# An antibody Fv against a molybdopterin synthase sulfur carrier subunit

The starting design is an antibody Fv modelled against the sulfur carrier subunit of molybdopterin synthase from Pseudomonadota. Every structure and binding outcome here is a computed prediction, not a laboratory measurement.

Target: MMRILFFGPVADRVKMRETQVEFNAGMTLHDVIARLGVQHPGAFSIVSFIAVNQVQIHDRQMVLNDNDEIAFMAKFSGG

Starting design: VH: QVQLVESGPGLVQPSQSLSITCTVSGFSGTIKSLHWVRQSPGKGLEWLGVILEEGYSLYNAAFISRLSITKDNSKSQVFFKMNSLQPNDTAVYYCDRSSGVDIGLDYWGQGTLVTVSA VL: DVLMTQSPLSLPVSLGDQASISCRSSQTLLDDDGNNGLEWYLQKPGQSPKLLIYKGSNRYYGVPDRFSGSGSGTDFTLKISRVEAEDLGVYYCFQATNGVRTFGGGTKLEIK

A model of the two together, with the target as the first chain:
Amino acid sequence: MMRILFFGPVADRVKMRETQVEFNAGMTLHDVIARLGVQHPGAFSIVSFIAVNQVQIHDRQMVLNDNDEIAFMAKFSGG
Amino acid sequence: QVQLVESGPGLVQPSQSLSITCTVSGFSGTIKSLHWVRQSPGKGLEWLGVILEEGYSLYNAAFISRLSITKDNSKSQVFFKMNSLQPNDTAVYYCDRSSGVDIGLDYWGQGTLVTVSA
Amino acid sequence: DVLMTQSPLSLPVSLGDQASISCRSSQTLLDDDGNNGLEWYLQKPGQSPKLLIYKGSNRYYGVPDRFSGSGSGTDFTLKISRVEAEDLGVYYCFQATNGVRTFGGGTKLEIK
């Protein structure tokens, strides 16, 4: 399982702060974004910042690992 | 008026841990996103990480293995802890804040010099 | 990491001159909203850095209008139309769009 976190306006639109996504070998960040974006299109339209294990990631083809933590955010102060 | 004050140890022995406290005053409510930056002669200015209003911390990948940023809203304090210091970690350490989402780092502490003995 | 390259490293001027400082990033700083996450800071001797420009071209509160930022994507410029003594110090560009935030190496504005 992977841990999914939502912050700020993204969390407000998803109406939750945390969920889980089942991990499958070869799964990429793009796969997680696509699944959650279909479920929450209004929330994912304002996502401007994505972190994997507390580091900002730009490469959506990044291969994920089991128990990875993925955070979705809109802009934050200073960013 | 928002003010930031860093309080650190000054001198640290090699391989020891560094703890710096940033005290934020002149605001009410939860601490907004607060950044840490250091400045050294060899590396200039380096961004180290940020703690968000919600308490989630993001790190410079080069420091994530030895850096922890936490806070206590009831004390208006943010805590910077870095392990395994070496002489090249000698720098002035700053805490920094922004007053808005689209504005840069408009509030800087005066900085605290941390020297790691050779 | 996004590499931020400033030029020149040192810029000697006479008071009243125009000054121009360049900053180039290794990746675009244009975000999905069409804003550039590029900031300019001035550090005077013995002081903390101070914000001058955000979003590439927006002057921060209290910054004189002789300071202007321009550029987009990867190429940015800070101009000072008439240098005053209080403008002397080290100027840094900083990117906040991509990954680990990074500073440029600095440009020292000093008297000839």

Residues are numbered sequentially along each chain. In CDR-H2, heavy-chain Tyr56 and Leu58 lie on the target's strands, and heavy-chain Tyr59 pairs backbones with target Gln54. The target's tail, Lys75 to Gly79, reaches between the two chains, where heavy-chain Asp102 and light-chain Asp31 and Asp33 form salt bridges with its lysine. Each mutant is compared with the working design, the best so far.

1. Could heavy-chain Ser98His and Val101Leu, with light-chain Ala96Leu, boost binding? No, predicted binding stays about level. His98 keeps serine's hydrogen bond to the target's Gly78 backbone and adds packing there, but Leu101 holds only target Phe76, where valine also reached Lys75. Leu96 stays peripheral, and two other light-chain contacts disappear. Gains and losses may cancel, and we keep the starting design.

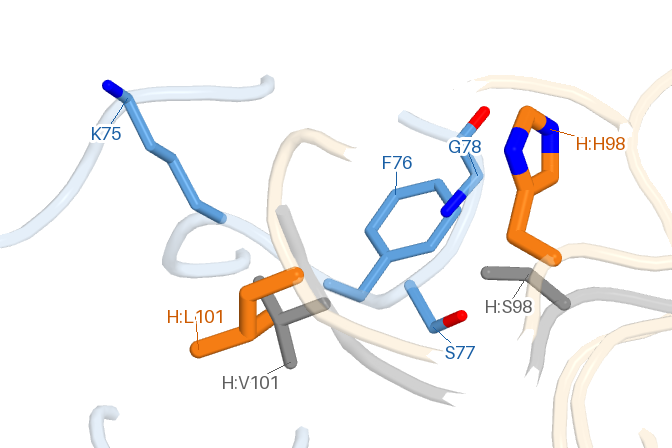
Heavy-chain Ser98His and Val101Leu beside target Lys75 to Gly78, with old side chains gray, new ones orange and target residues blue. Here and below, any dashes link polar atoms that lie close in one sampled model; the text follows the consensus of the predictions, so the two can differ.

2. Suppose we discard heavy-chain Ser33Leu and Leu58Asp with light-chain Asn35Glu: would we miss a better binder? No, predicted binding falls sharply, and the mutant cannot be placed reliably on the target. Ser33 sat against target Ser77, Asn35 only grazed Lys75, and Leu58 nestled among Phe49, Gln54, Met73 and Phe76. Burying a carboxylate in that largely oily site is a plausible cause, though the edits are not separated.

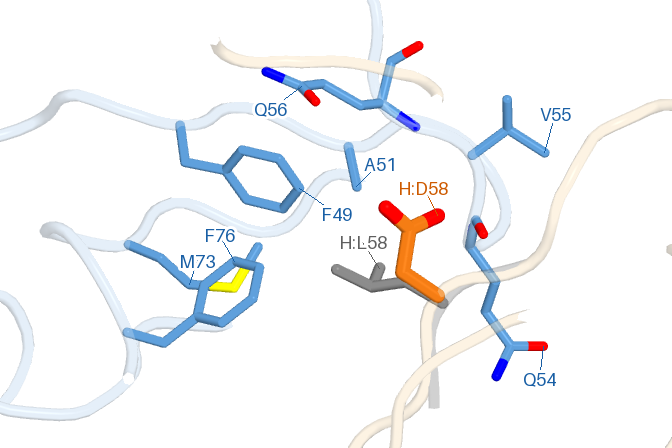
Heavy-chain Leu58Asp, overlaid on the earlier pose, near target Phe49, Gln54, Met73 and Phe76.

3. How does a mutant with heavy-chain Leu58Lys and Val101Leu and light-chain Thr97Leu compare? It is predicted to bind far more weakly, again without a dependable pose. Leu101 appeared harmlessly in the first mutant, and Thr97 only brushed target Gln56. Suspicion falls on Lys58, suggesting that the leucine's site dislikes charge of either sign.

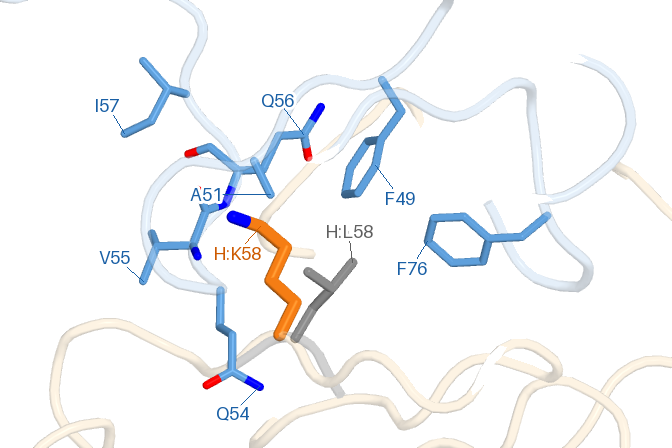
Heavy-chain Leu58Lys, overlaid on the earlier pose, near target Phe49, Gln54 and Phe76.

4. Do light-chain Gly37Lys and Arg101Phe leave binding intact? Yes, and they are predicted to improve it. Glycine had no lasting contact, whereas Lys37 hydrogen-bonds to the target's Gly79 backbone, despite the like charge of target Lys75 nearby. Arg101 rested on target Phe76; Phe101 lies against Phe49 and Gly79, an uncharged setting suited to a ring. Either edit may be responsible, and both enter the working design.

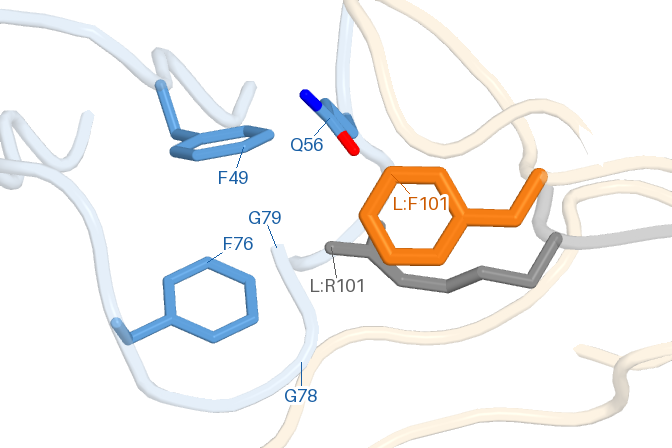
Light-chain Arg101Phe among target Phe49, Phe76 and Gly79.

5. Might heavy-chain Ser57Asn and Val101Ile strengthen binding? No, they are predicted to weaken it. Ile101 keeps valine's contacts with target Lys75 and Phe76, but Asn57 loses the backbone hydrogen bond to Gln54. Heavy-chain Leu58 and Ile64 also slip off target Gln54 and Val55, respectively, so the larger residue at 57 may unsettle this edge of the interface.

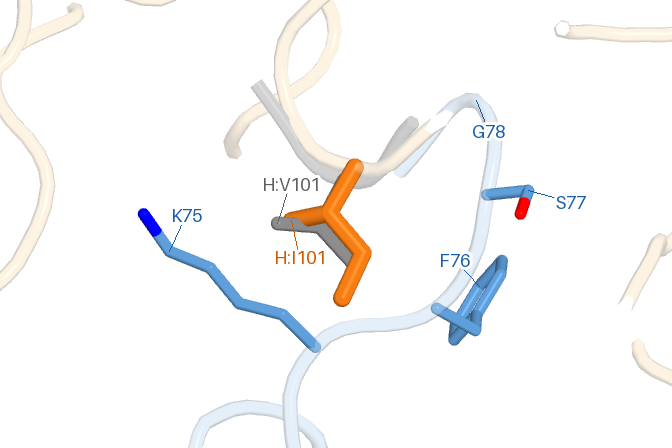
Heavy-chain Val101Ile beside target Lys75 and Phe76.

6. Would passing over heavy-chain Ser33Pro, Ser98Ala and Val101Ile with light-chain Asn58Asp cost us a better binder? Yes, predicted binding improves. Pro33 trades serine's contact with target Ser77 for the Phe76 ring. Ala98 stays against Ser77 but gives up the Gly78 hydrogen bond, Ile101 keeps the same partners, and light-chain position 58 remains out of contact. More nonpolar packing around the tail may explain the gain, and all four edits are carried forward.

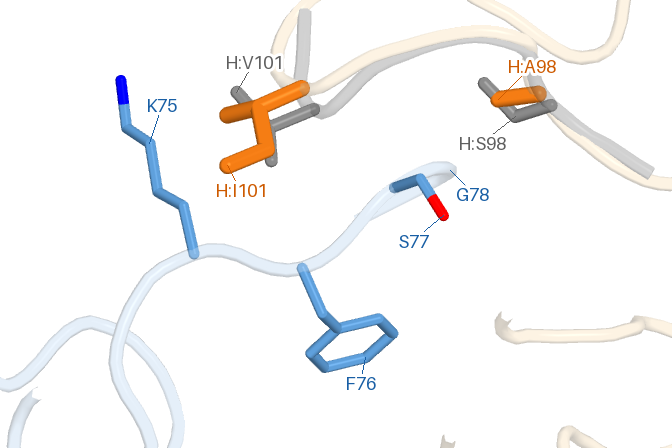
Heavy-chain Val101Ile and Ser98Ala along target Lys75 to Gly78.

7. Where do heavy-chain Ile103Val and light-chain Asn98Gln leave us? Modelled binding is much the same. The longer Gln98 settles against target His58, which asparagine only skimmed, while position 103 stays at the fringe of Gly78. The added contact brings no evident gain, and neither edit is kept.

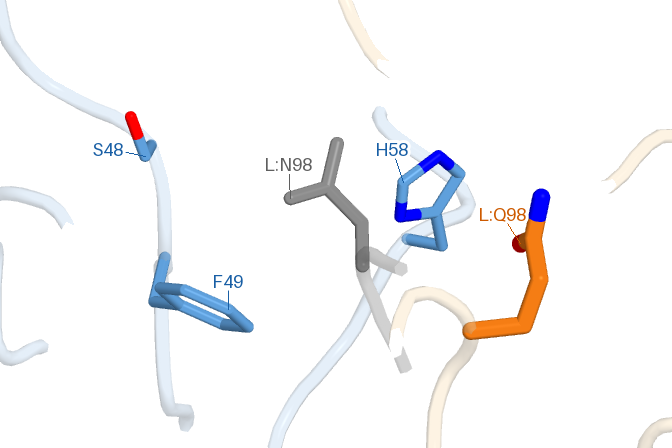
Light-chain Asn98Gln near target Ser48, Phe49 and His58.

8. Does binding survive heavy-chain Pro33Glu with light-chain Phe101Glu? No, it is predicted to be badly impaired. Glu33 hydrogen-bonds to target Ser77 but leaves Phe76, and Glu101 loses the ring's packing on Phe49 and Gly79. Heavy-chain His35 and Val50 also let go of the tail. One new hydrogen bond probably cannot pay for lost packing and two carboxylates partly shielded from water.

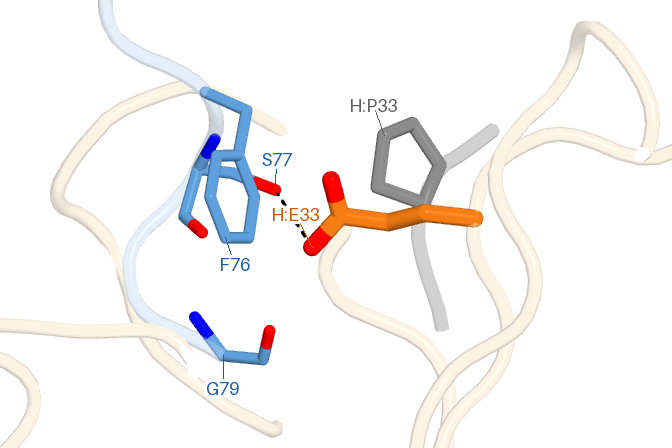
Heavy-chain Pro33Glu beside target Phe76, Ser77 and Gly79.

9. Could heavy-chain Pro33Asp, Ala98Ser and Ile101Val, with light-chain Thr97Asp, raise affinity? No, predicted affinity drops. Asp33 exchanges target Phe76 for a hydrogen bond to the Ser77 backbone, Ser98 regains its bond to Gly78, Val101 keeps the same neighbours, and Asp97 remains marginal. Extra hydrogen bonds again fail to help, perhaps because polar groups must shed water to make them.

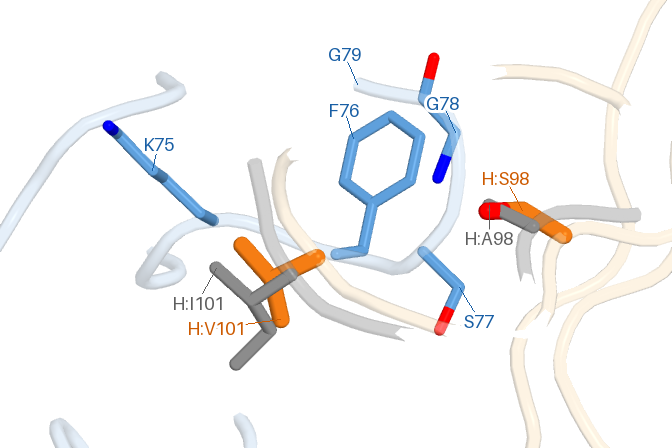
Heavy-chain Ile101Val and Ala98Ser along target Lys75 to Gly79.

10. If we skip heavy-chain Tyr56Arg and Leu58Ile with light-chain Gly99Glu, do we lose a better binder? No, predicted binding declines steeply, and no trustworthy pose emerges. Tyr56 covered target Leu5, Phe7, Gln54 and Ala71 while hydrogen-bonding to Glu69. Arginine could pair with that glutamate but would hardly replace the ring. Isoleucine branches differently from leucine, and Glu99 adds bulk near target Gln56 and His58, so any of the three could be at fault.

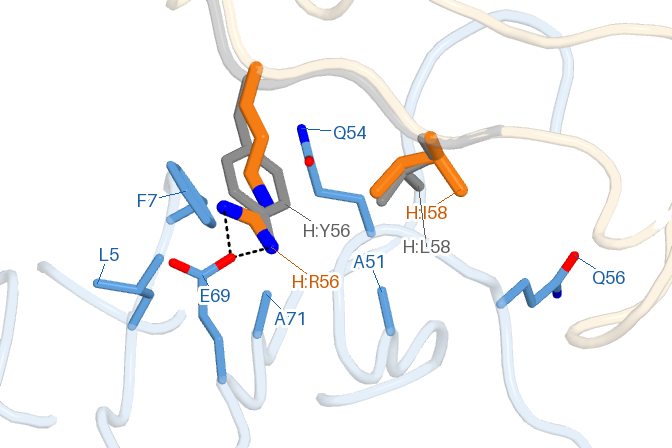
Heavy-chain Tyr56Arg and Leu58Ile near target Leu5, Phe7, Gln54, Glu69 and Ala71.

11. How does the mutant with heavy-chain Ser57Ala and Ile103Val and light-chain Thr97His bind? About as well as the working design, by prediction, so nothing is adopted. Ala57 keeps the hydrogen bond to target Gln54, which uses its backbone and needs no hydroxyl. Val103 and His97, like their predecessors, make only glancing contact.

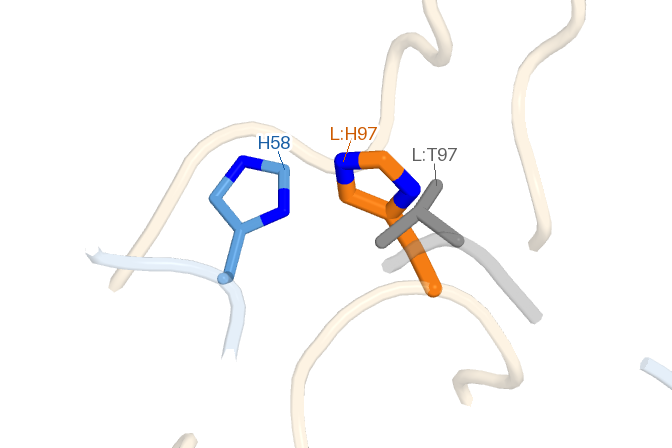
Light-chain Thr97His near target His58.

12. Is binding preserved with heavy-chain Val50Pro, Glu54Gly and Leu58Phe? No, it is expected to suffer greatly. Pro50 still meets target Phe76, and Phe58 touches more than leucine did, adding Phe49, Ala51 and Gln56. But Gly54 abandons target Phe7 and the Gly8 backbone, and heavy-chain Tyr56 loses Leu5 and Glu69. The bulkier ring or the altered loop may shift CDR-H2 out of place.

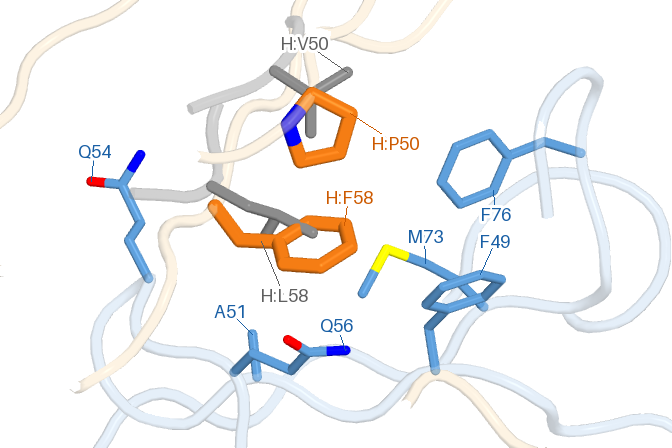
Heavy-chain Leu58Phe and Val50Pro near target Phe49, Ala51, Gln56, Met73 and Phe76.

13. Can heavy-chain Leu105Phe with light-chain Ala96Ser and Asn98Gln tighten binding? Yes, it is predicted to tighten, and all three join the working design. Ser96 closes onto target Gly79, which alanine scarcely reached, and Gln98 again meets His58. Phe105, like leucine, only grazes Gly78. Since Gln98 brought no gain in the seventh mutant, the other two may matter more, perhaps by shaping the cleft around the tail.

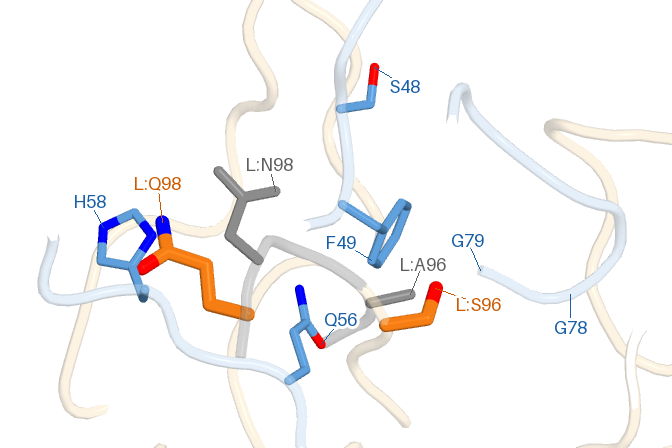
Light-chain Asn98Gln and Ala96Ser near target His58, Gly78 and Gly79.

14. Would setting aside heavy-chain Asp102Thr and Phe105Gly with light-chain Ser96Arg and Phe101Asn mean missing a better binder? No, computed binding is far weaker. Thr102 forfeits the salt bridge to target Lys75, Gly105 loses its slight touch on Gly78, and Asn101 leaves Phe49, although Arg96 still reaches Gly79. Heavy-chain His35, Val50 and Glu54 each lose a contact too. Removing two rings and a charge pair probably loosens the whole cleft.

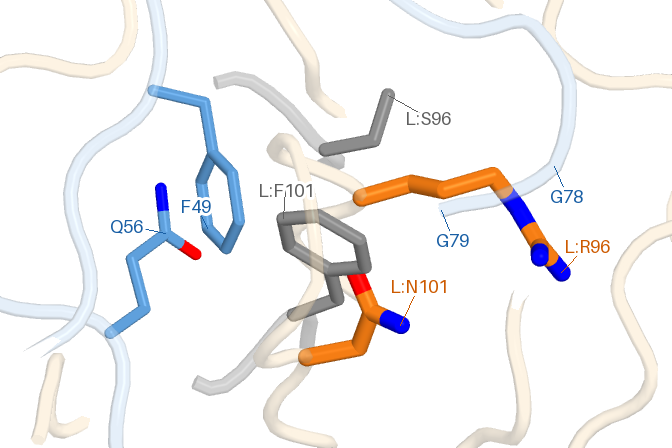
Light-chain Phe101Asn and Ser96Arg near target Phe49, Gly78 and Gly79.

15. Do heavy-chain Ser57Ala and Ile103Val with light-chain Val100Pro leave binding intact? Yes, and the prediction improves, so all three are kept. Ala57 retains the backbone bond to target Gln54, and positions 103 and 100 have no lasting target contact before or after. The contacts do not explain the gain. Both heavy-chain edits appeared in the eleventh mutant without benefit, so Pro100 may help by stiffening CDR-L3, but it is never tried alone.

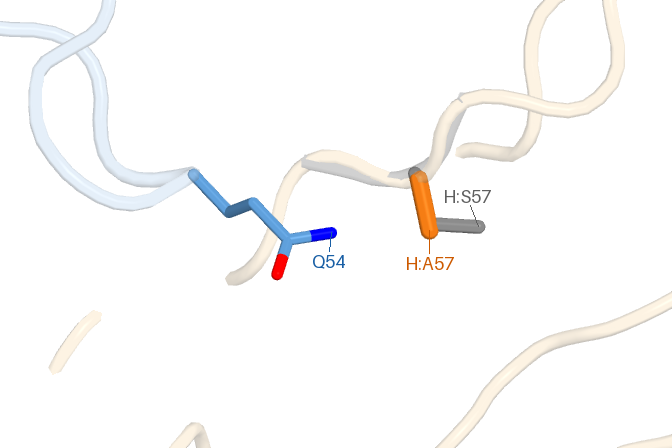
Heavy-chain Ser57Ala beside target Gln54.

This last working design is the best overall, with a confidently modelled interface and predicted binding far better than at the start.

Final design: VH: QVQLVESGPGLVQPSQSLSITCTVSGFSGTIKPLHWVRQSPGKGLEWLGVILEEGYALYNAAFISRLSITKDNSKSQVFFKMNSLQPNDTAVYYCDRASGIDVGFDYWGQGTLVTVSA VL: DVLMTQSPLSLPVSLGDQASISCRSSQTLLDDDGNNKLEWYLQKPGQSPKLLIYKGSDRYYGVPDRFSGSGSGTDFTLKISRVEAEDLGVYYCFQSTQGPFTFGGGTKLEIK

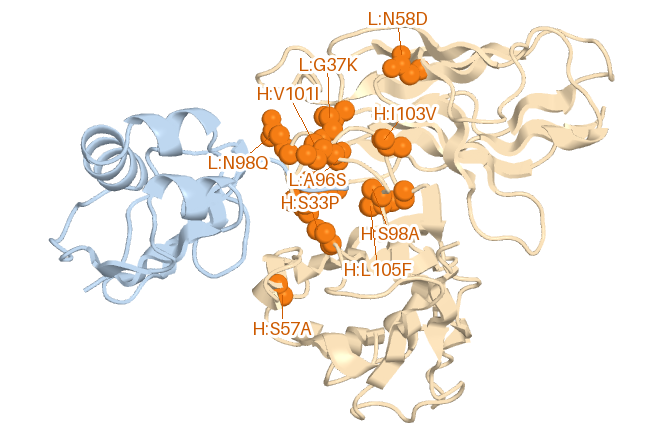
The final complex, with the target pale blue, the binder pale orange and side chains that differ from the start as orange spheres.

So what does this target want? On its strands, the predictions favor heavy-chain Tyr56, with a ring for Leu5 and Phe7 and a hydroxyl for Glu69, and heavy-chain Leu58 among Phe49, Met73 and Phe76. They favor heavy-chain Glu54 against target Phe7 and Gly8, and a small heavy-chain residue 57 that lets the backbone bond to target Gln54.

Around the tail, they favor nonpolar heavy-chain Val50, Leu52 and Ile101 for target Phe76, small uncharged residues at heavy-chain 33 and 98, and heavy-chain His35 for the target's Ser77 backbone. Acids at heavy-chain 102 and light-chain 31 and 33 meet target Lys75. Light-chain Lys37 and Ser96 meet target Gly79, and light-chain Phe101 bridges it to Phe49.

Because edits always come in groups, each preference is an inference. Still, the predictions argue against replacing heavy-chain Tyr56 or Leu58, putting acids at heavy-chain 33 or light-chain 101, and trading nonpolar packing for extra hydrogen bonds.